Fitting a nanobody to a DUF1659 domain-containing protein

How can a binder grip a surface where greasy side chains lie beside acidic groups and exposed backbone? It must cover the nonpolar parts while finding partners for the polar atoms it takes out of water. Here a nanobody meets that problem on a DUF1659 domain-containing protein from Bacillaceae.

Target sequence: MAQTMVKAMKLRLTYEIGIGEGGKAIFKSKTYGGVVETATADQLFQVGQALASLSNDPLSMLEKNDLYEVIG

Starting nanobody: QLQLVESGGGLVQAGGSLRLSCTASGSVRRMGWFRQGPGKEREFVAYIYWNNGKTYYADSVKGRFTISRDNAKNTLYLQMNSLKSEDTAVYYCAAVAPLGKFGEEVWGKGTRVTVSS

Folding the sequences together gives this model.
Amino acid sequence: MAQTMVKAMKLRLTYEIGIGEGGKAIFKSKTYGGVVETATADQLFQVGQALASLSNDPLSMLEKNDLYEVIG
Amino acid sequence: QLQLVESGGGLVQAGGSLRLSCTASGSVRRMGWFRQGPGKEREFVAYIYWNNGKTYYADSVKGRFTISRDNAKNTLYLQMNSLKSEDTAVYYCAAVAPLGKFGEEVWGKGTRVTVSS
């Protein structure tokens, strides 16, 4: 019987820091580990917005990055 | 869904001026202008970031074009001065929503600008 086991749970914030050649946005990301399994989307959104409020650059993307191992 | 409505295109003589407008139906992170001339690919003209007002221009329009915004009307402007024949194009309003879609642009239908000699 195969199962999935969580290995890592992270929150990734991607900011826009400007516009480069050809009108293409320039991005910078920060990733925060240690996200608990019970964290809700609302909690992640609130934390992400709070962290983004510390930056002059606007937040473009907020991602929950979960890595699972498949074990048998 | 975010929608954009452009206006202000027309025929103008070289050396003249024209102002384009674009109204957005919702919140934006940034708005800007692109243009597509006859037989050419779409090219970047200008962007403005909505929250801090920081502006970016293509080299070909620096000093001649000014991008600006009116937060109360949720409206983007492009003031085009010292127009040249190479500025002839369909001008497209572009916008990016505050969060999500990883910077995917939403496009207007375009407004035609013709600069005559």

All structures and outcomes are computed, and none has been checked by experiment. Numbering is sequential along each chain and follows no antibody scheme. Each variant is made from, and compared with, the best design so far, called the template. Replacements are always in the binder.

1. Would Y56N with L99M likely compromise the binder's hold on the target? Result: Yes, likely compromising it severely. In the template, binder Y56 rests on target G18 and I19, and binder L99 on target F45, L59, S60 and M61. The variant has no reliably modelled pose, and the effects of its two replacements cannot be separated.

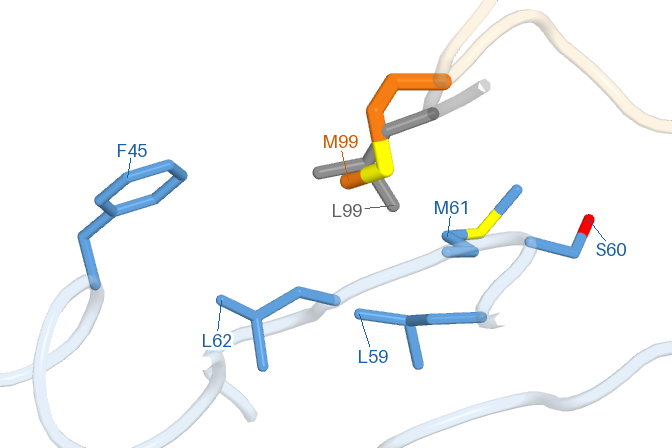
L99M is shown beside target F45, L59, S60 and M61, with the old side chain gray, the new one orange and target residues blue. Here and below, any dashes link polar atoms that lie close in one sampled model; some don't hold up in repeat predictions, and the text doesn't count them.

2. How does Y56R with L99M stack up against the template? Result: Far behind it in predicted binding. Again no dependable pose emerges. Arginine, like asparagine, may be a poor substitute for an aromatic ring over target G18 and I19, although both variants also carry L99M.

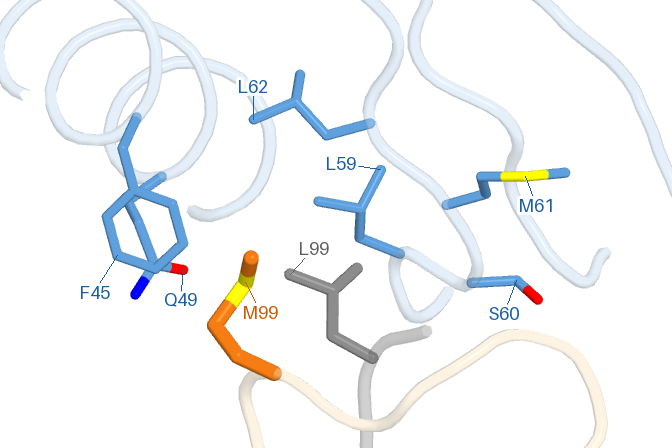
L99M is shown near target F45, Q49, L59 and M61.

3. What happens to binding when the binder carries Y49W? Result: It probably deteriorates sharply. Binder Y49 fits against target E16, G18, I19 and P58, hydrogen bonding to E16 and the G18 backbone. Tryptophan is bulkier and lacks the hydroxyl, which may explain why the variant cannot be placed with confidence.

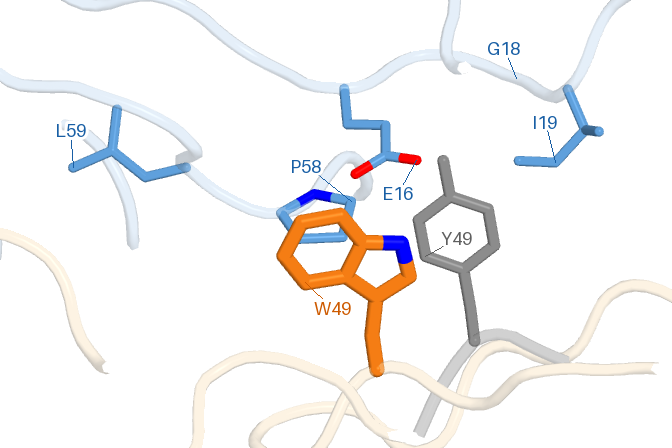
Y49W is shown among target E16, G18, I19 and P58.

4. Would L99G with K101R likely loosen the hold? Result: Yes, it probably would. Glycine gives up the leucine's packing, while the new arginine only grazes target S60 and M61. Binder R29 also loses some packing, and binder Y49 its bond to the target G18 backbone, suggesting that the disturbance spreads.

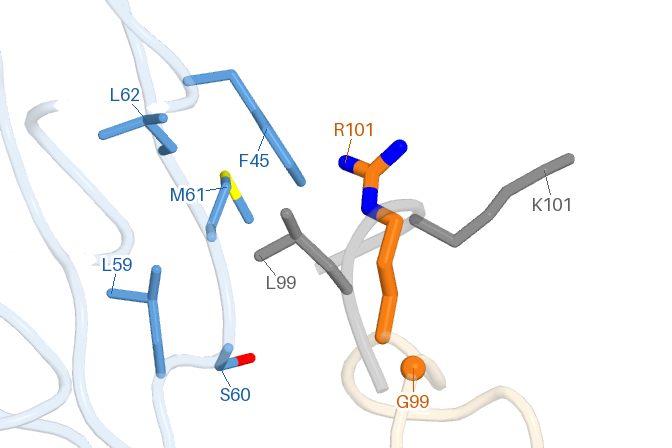
L99G and K101R are shown near target F45, L59, S60 and M61.

5. How does N51K compare with the template? Result: Ahead of it in predicted binding, so it becomes the template. The asparagine has no stable contact, whereas lysine hydrogen bonds to the backbone of target A52 and S55 and lies along N56 and P58. Its length plausibly brings the amine within reach of carbonyls where a helix gives way to a loop. Binder N52 also gains a bond to the target N56 backbone.

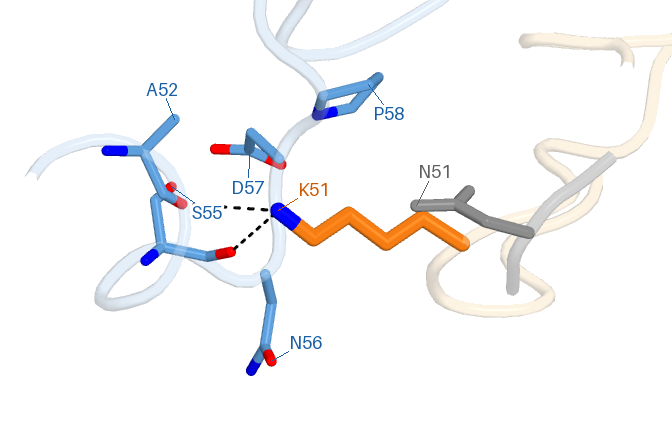
N51K is shown beside target A52, S55, N56 and P58.

6. What happens to binding with K51R and E104L? Result: It probably falls steeply. Of the lysine's contacts, arginine keeps only the bond to the target S55 backbone. Binder position 104 makes no lasting contact before or after, so a poor fit of arginine's broad tip is the likelier, though unisolated, cause.

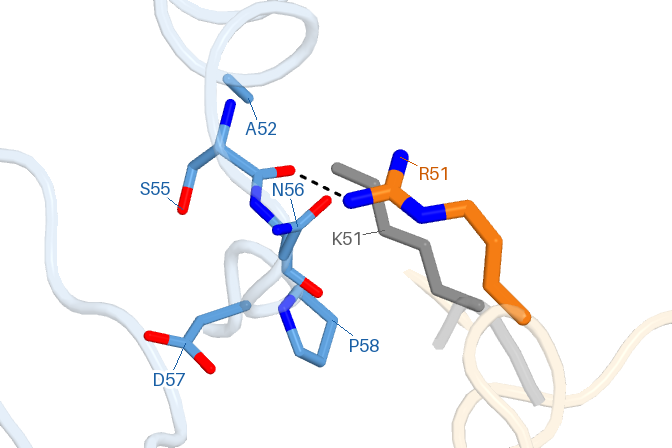
K51R is shown beside target A52, S55, N56 and P58.

7. Would R29H with Y56I likely compromise the hold? Result: Yes, probably badly. Binder R29 forms a salt bridge with target E16 and bonds to the S60 backbone, while binder Y56 covers target G18 and I19. Shorter, mostly neutral histidine and branched isoleucine may fill neither role, but the modelled pose is too uncertain to tell.

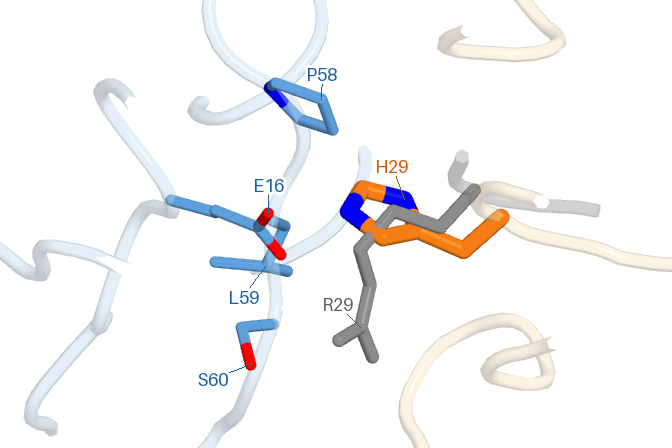
R29H is shown near target E16, P58, L59 and S60.

8. Where does K51W stand against the template? Result: Far behind it in modelled binding. Tryptophan still lies against target N56 and P58 but makes neither of the lysine's backbone bonds, suggesting that packing alone is insufficient here. Binder N52 loses its hydrogen bond too, and binder F44 and L99 lose some packing.

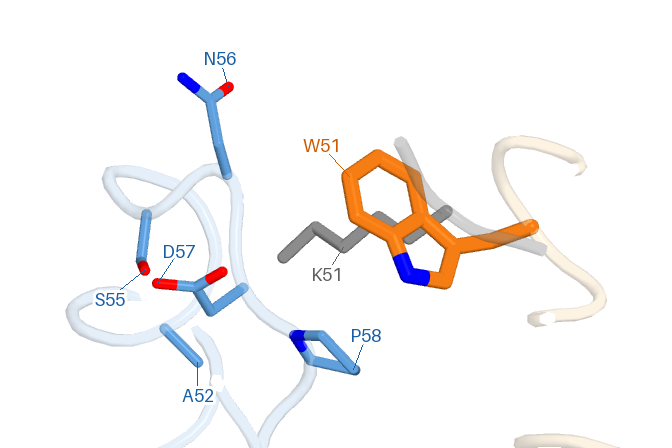
K51W is shown beside target A52, S55, N56 and P58.

9. What becomes of binding with R30A and Y49S? Result: It probably deteriorates greatly. Binder R30 and Y49 both touch target I19 and engage target E16, by a salt bridge and a hydrogen bond respectively. The small replacements presumably reach neither residue, and no trustworthy pose remains.

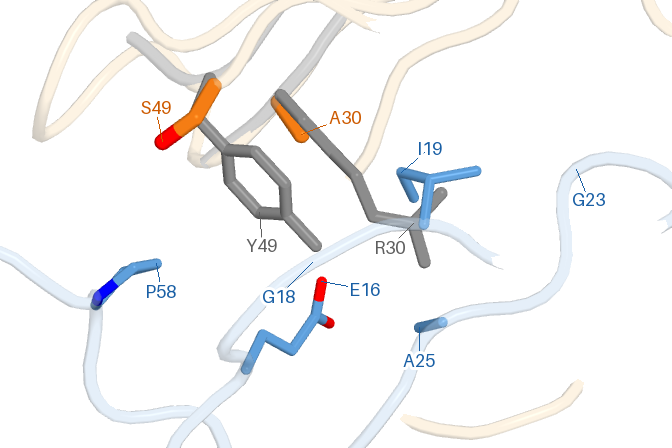
R30A and Y49S are laid onto the earlier design's pose, near target E16, G18, I19 and P58.

10. Would R29S with L99A likely weaken the hold? Result: Yes, a large loss is predicted. Between them, binder R29 and L99 cover the target from P58 to M61, and the arginine pairs with target E16. Trimming both probably removes too much contact, leaving the variant without a settled pose.

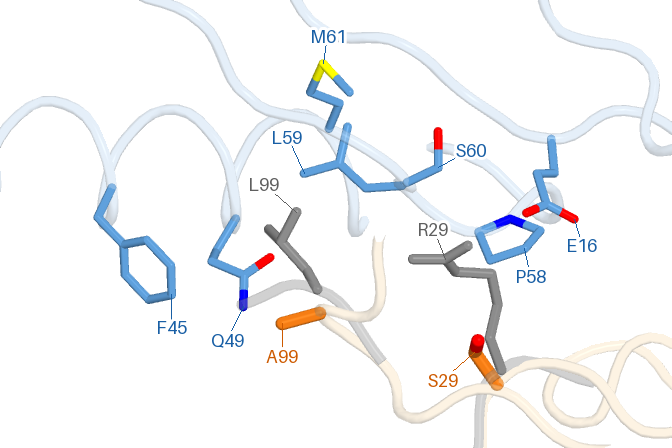
R29S and L99A are laid onto the earlier design's pose, near target E16, F45, L59 and S60.

11. How does Y49V with N52Y measure up? Result: Far behind the template in expected binding. Valine cannot supply the hydrogen bonds of binder Y49, and a ring replacing binder N52 may crowd target N56. With no reliable pose, either explanation stays tentative.

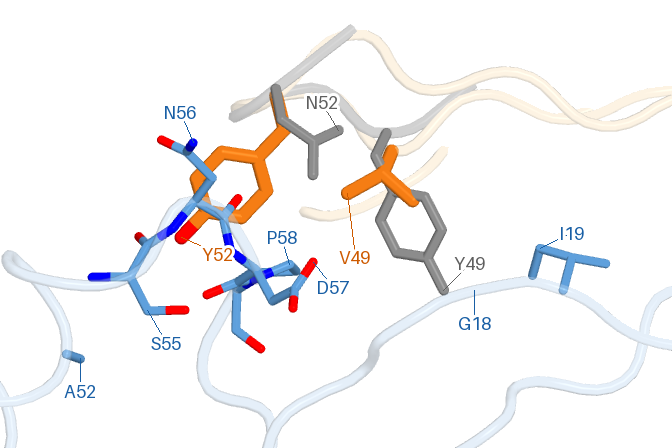
Y49V and N52Y are laid onto the earlier design's pose, near target G18, I19, N56 and P58.

12. What happens to binding when the binder carries K101G and F102N? Result: It probably improves, and both replacements enter the template. A faint contact with target M61 passes from binder position 102 to 101, which does not explain the gain. Glycine might let the loop settle more comfortably, but neither replacement is tested alone.

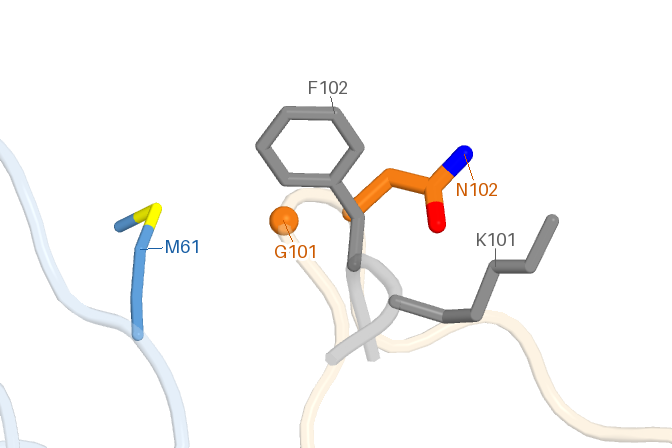
K101G and F102N are shown near target M61, with the old binder laid onto the new pose.

13. Would K51S likely compromise the hold? Result: Yes, likely weakening it. Serine merely brushes target P58, and the bonds to the backbone of target A52 and S55 disappear. As with the original asparagine, polarity seems to be of little use without reach.

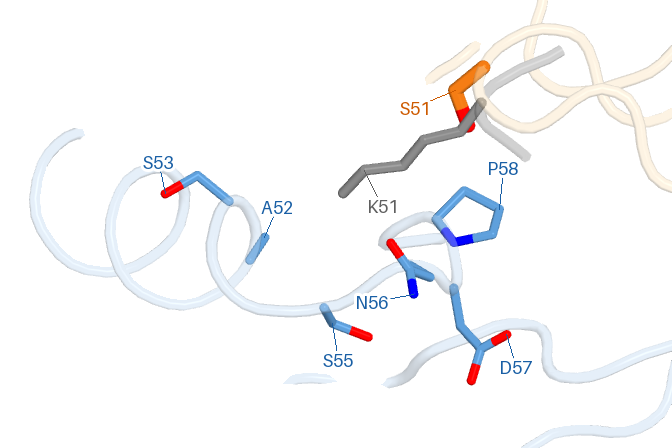
K51S is shown beside target A52, S55, N56 and P58.

14. How does R29Q with L99M stack up against the template? Result: Ahead of it in predicted binding, and both are carried forward. Glutamine trades the salt bridge for hydrogen bonds to target E16 and S60. Methionine keeps the packing on target L59, S60 and M61 but leaves F45. Binder G101 gains a backbone bond with target S60, while binder K51 slips off target P58. The added backbone pairing may help, though credit belongs to the two replacements jointly. Since methionine is tolerated here, losing binder Y56 looks the likelier problem in variants 1 and 2.

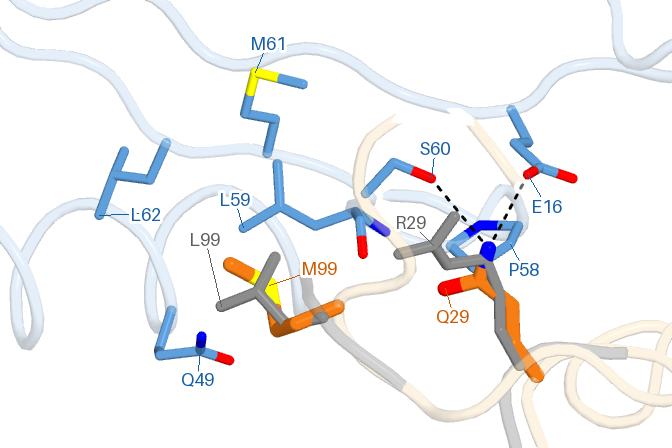
R29Q and L99M are shown near target E16, P58, L59, S60 and M61.

15. What do R30N and Y47I do to binding? Result: It probably drops a long way. Binder R30 and Y47 both lean on target I19, and the arginine pairs with target E16. The variant adopts a different pose, with asparagine on target S53 and isoleucine on target A50 and L54, so the original pair may help orient the nanobody.

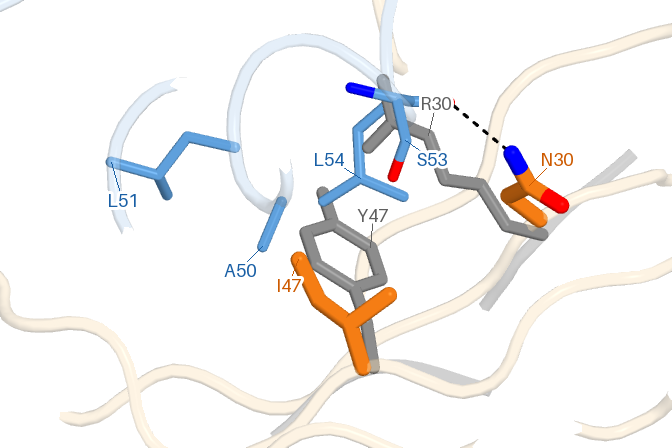
R30N and Y47I are shown near target A50, S53 and L54, with the old binder laid onto the new pose.

16. Would K51R with G103L likely loosen the hold? Result: Yes, probably by a great deal. No convincing pose is found. Arginine may again disturb the lysine's backbone bonds, while leucine may not fit where binder G103 skims target E16 and F27.

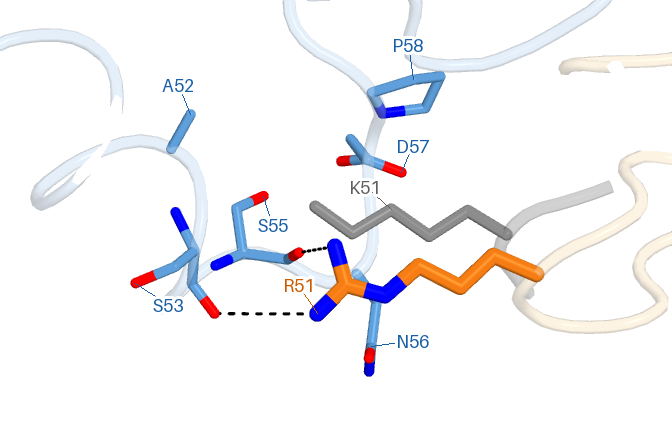
K51R is shown beside target A52, S53, S55 and N56.

17. How does Y49F with E105S fare against the template? Result: Far behind it in computed binding. Phenylalanine preserves the ring's packing but loses the hydrogen bonds to target E16 and the G18 backbone. Serine gives up only a glancing contact with target G23. The missing hydroxyl is the likelier cause, although the change in charge could contribute.

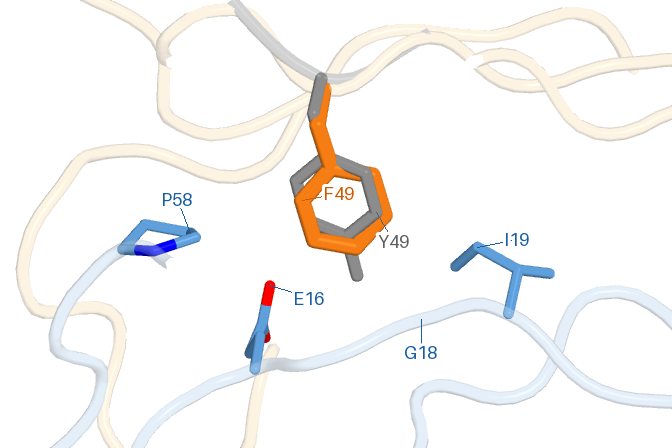
Y49F is shown among target E16, G18, I19 and P58.

18. What happens to binding with Y47S and Y49G? Result: It probably deteriorates severely. Serine hardly reaches target I19, glycine makes no stable contact, and binder K51 loses its bond to target A52. A new salt bridge from binder K54 to target D57 and extra packing by binder R30 apparently cannot make up for the two rings.

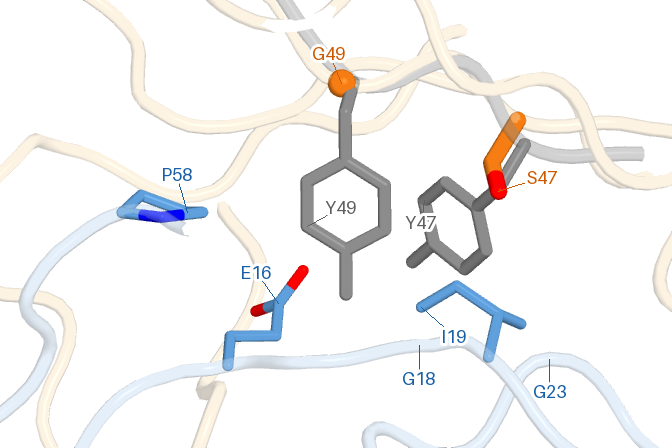
Y47S and Y49G are shown near target E16, G18, I19 and P58.

The best design is variant 14, which carries R29Q, N51K, L99M, K101G and F102N. Its interface is confidently modelled, and its predicted binding is far better than that of the start.

Final nanobody: QLQLVESGGGLVQAGGSLRLSCTASGSVQRMGWFRQGPGKEREFVAYIYWKNGKTYYADSVKGRFTISRDNAKNTLYLQMNSLKSEDTAVYYCAAVAPMGGNGEEVWGKGTRVTVSS

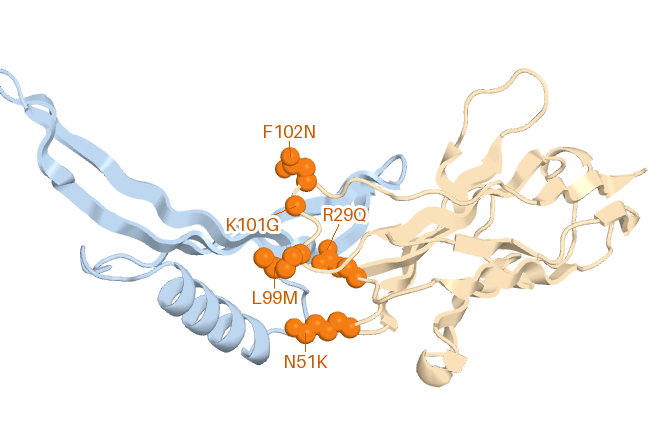
The whole final complex is shown with the target pale blue, the binder pale orange and the side chains that differ from the start as orange spheres.

What, then, does this target want? The predictions favor a binder that surrounds target I19 with F44, Y47, Y49 and Y56, and meets target E16 with Q29, R30 and the Y49 hydroxyl. Tyrosine at binder position 49 does both jobs, and every variant lacking it falls far behind. At binder position 51 they favor lysine, a long, slender donor for the target backbone, with N52 beside it. Along target L59 to M61 they favor a sizeable nonpolar side chain at binder position 99, followed by glycines that pair with the target S60 backbone. They argue against shrinking the interface tyrosines, removing binder R30, stripping position 99, or putting a short or broad side chain at 51, though only the lessons at 49 and 51 draw on replacements tested alone.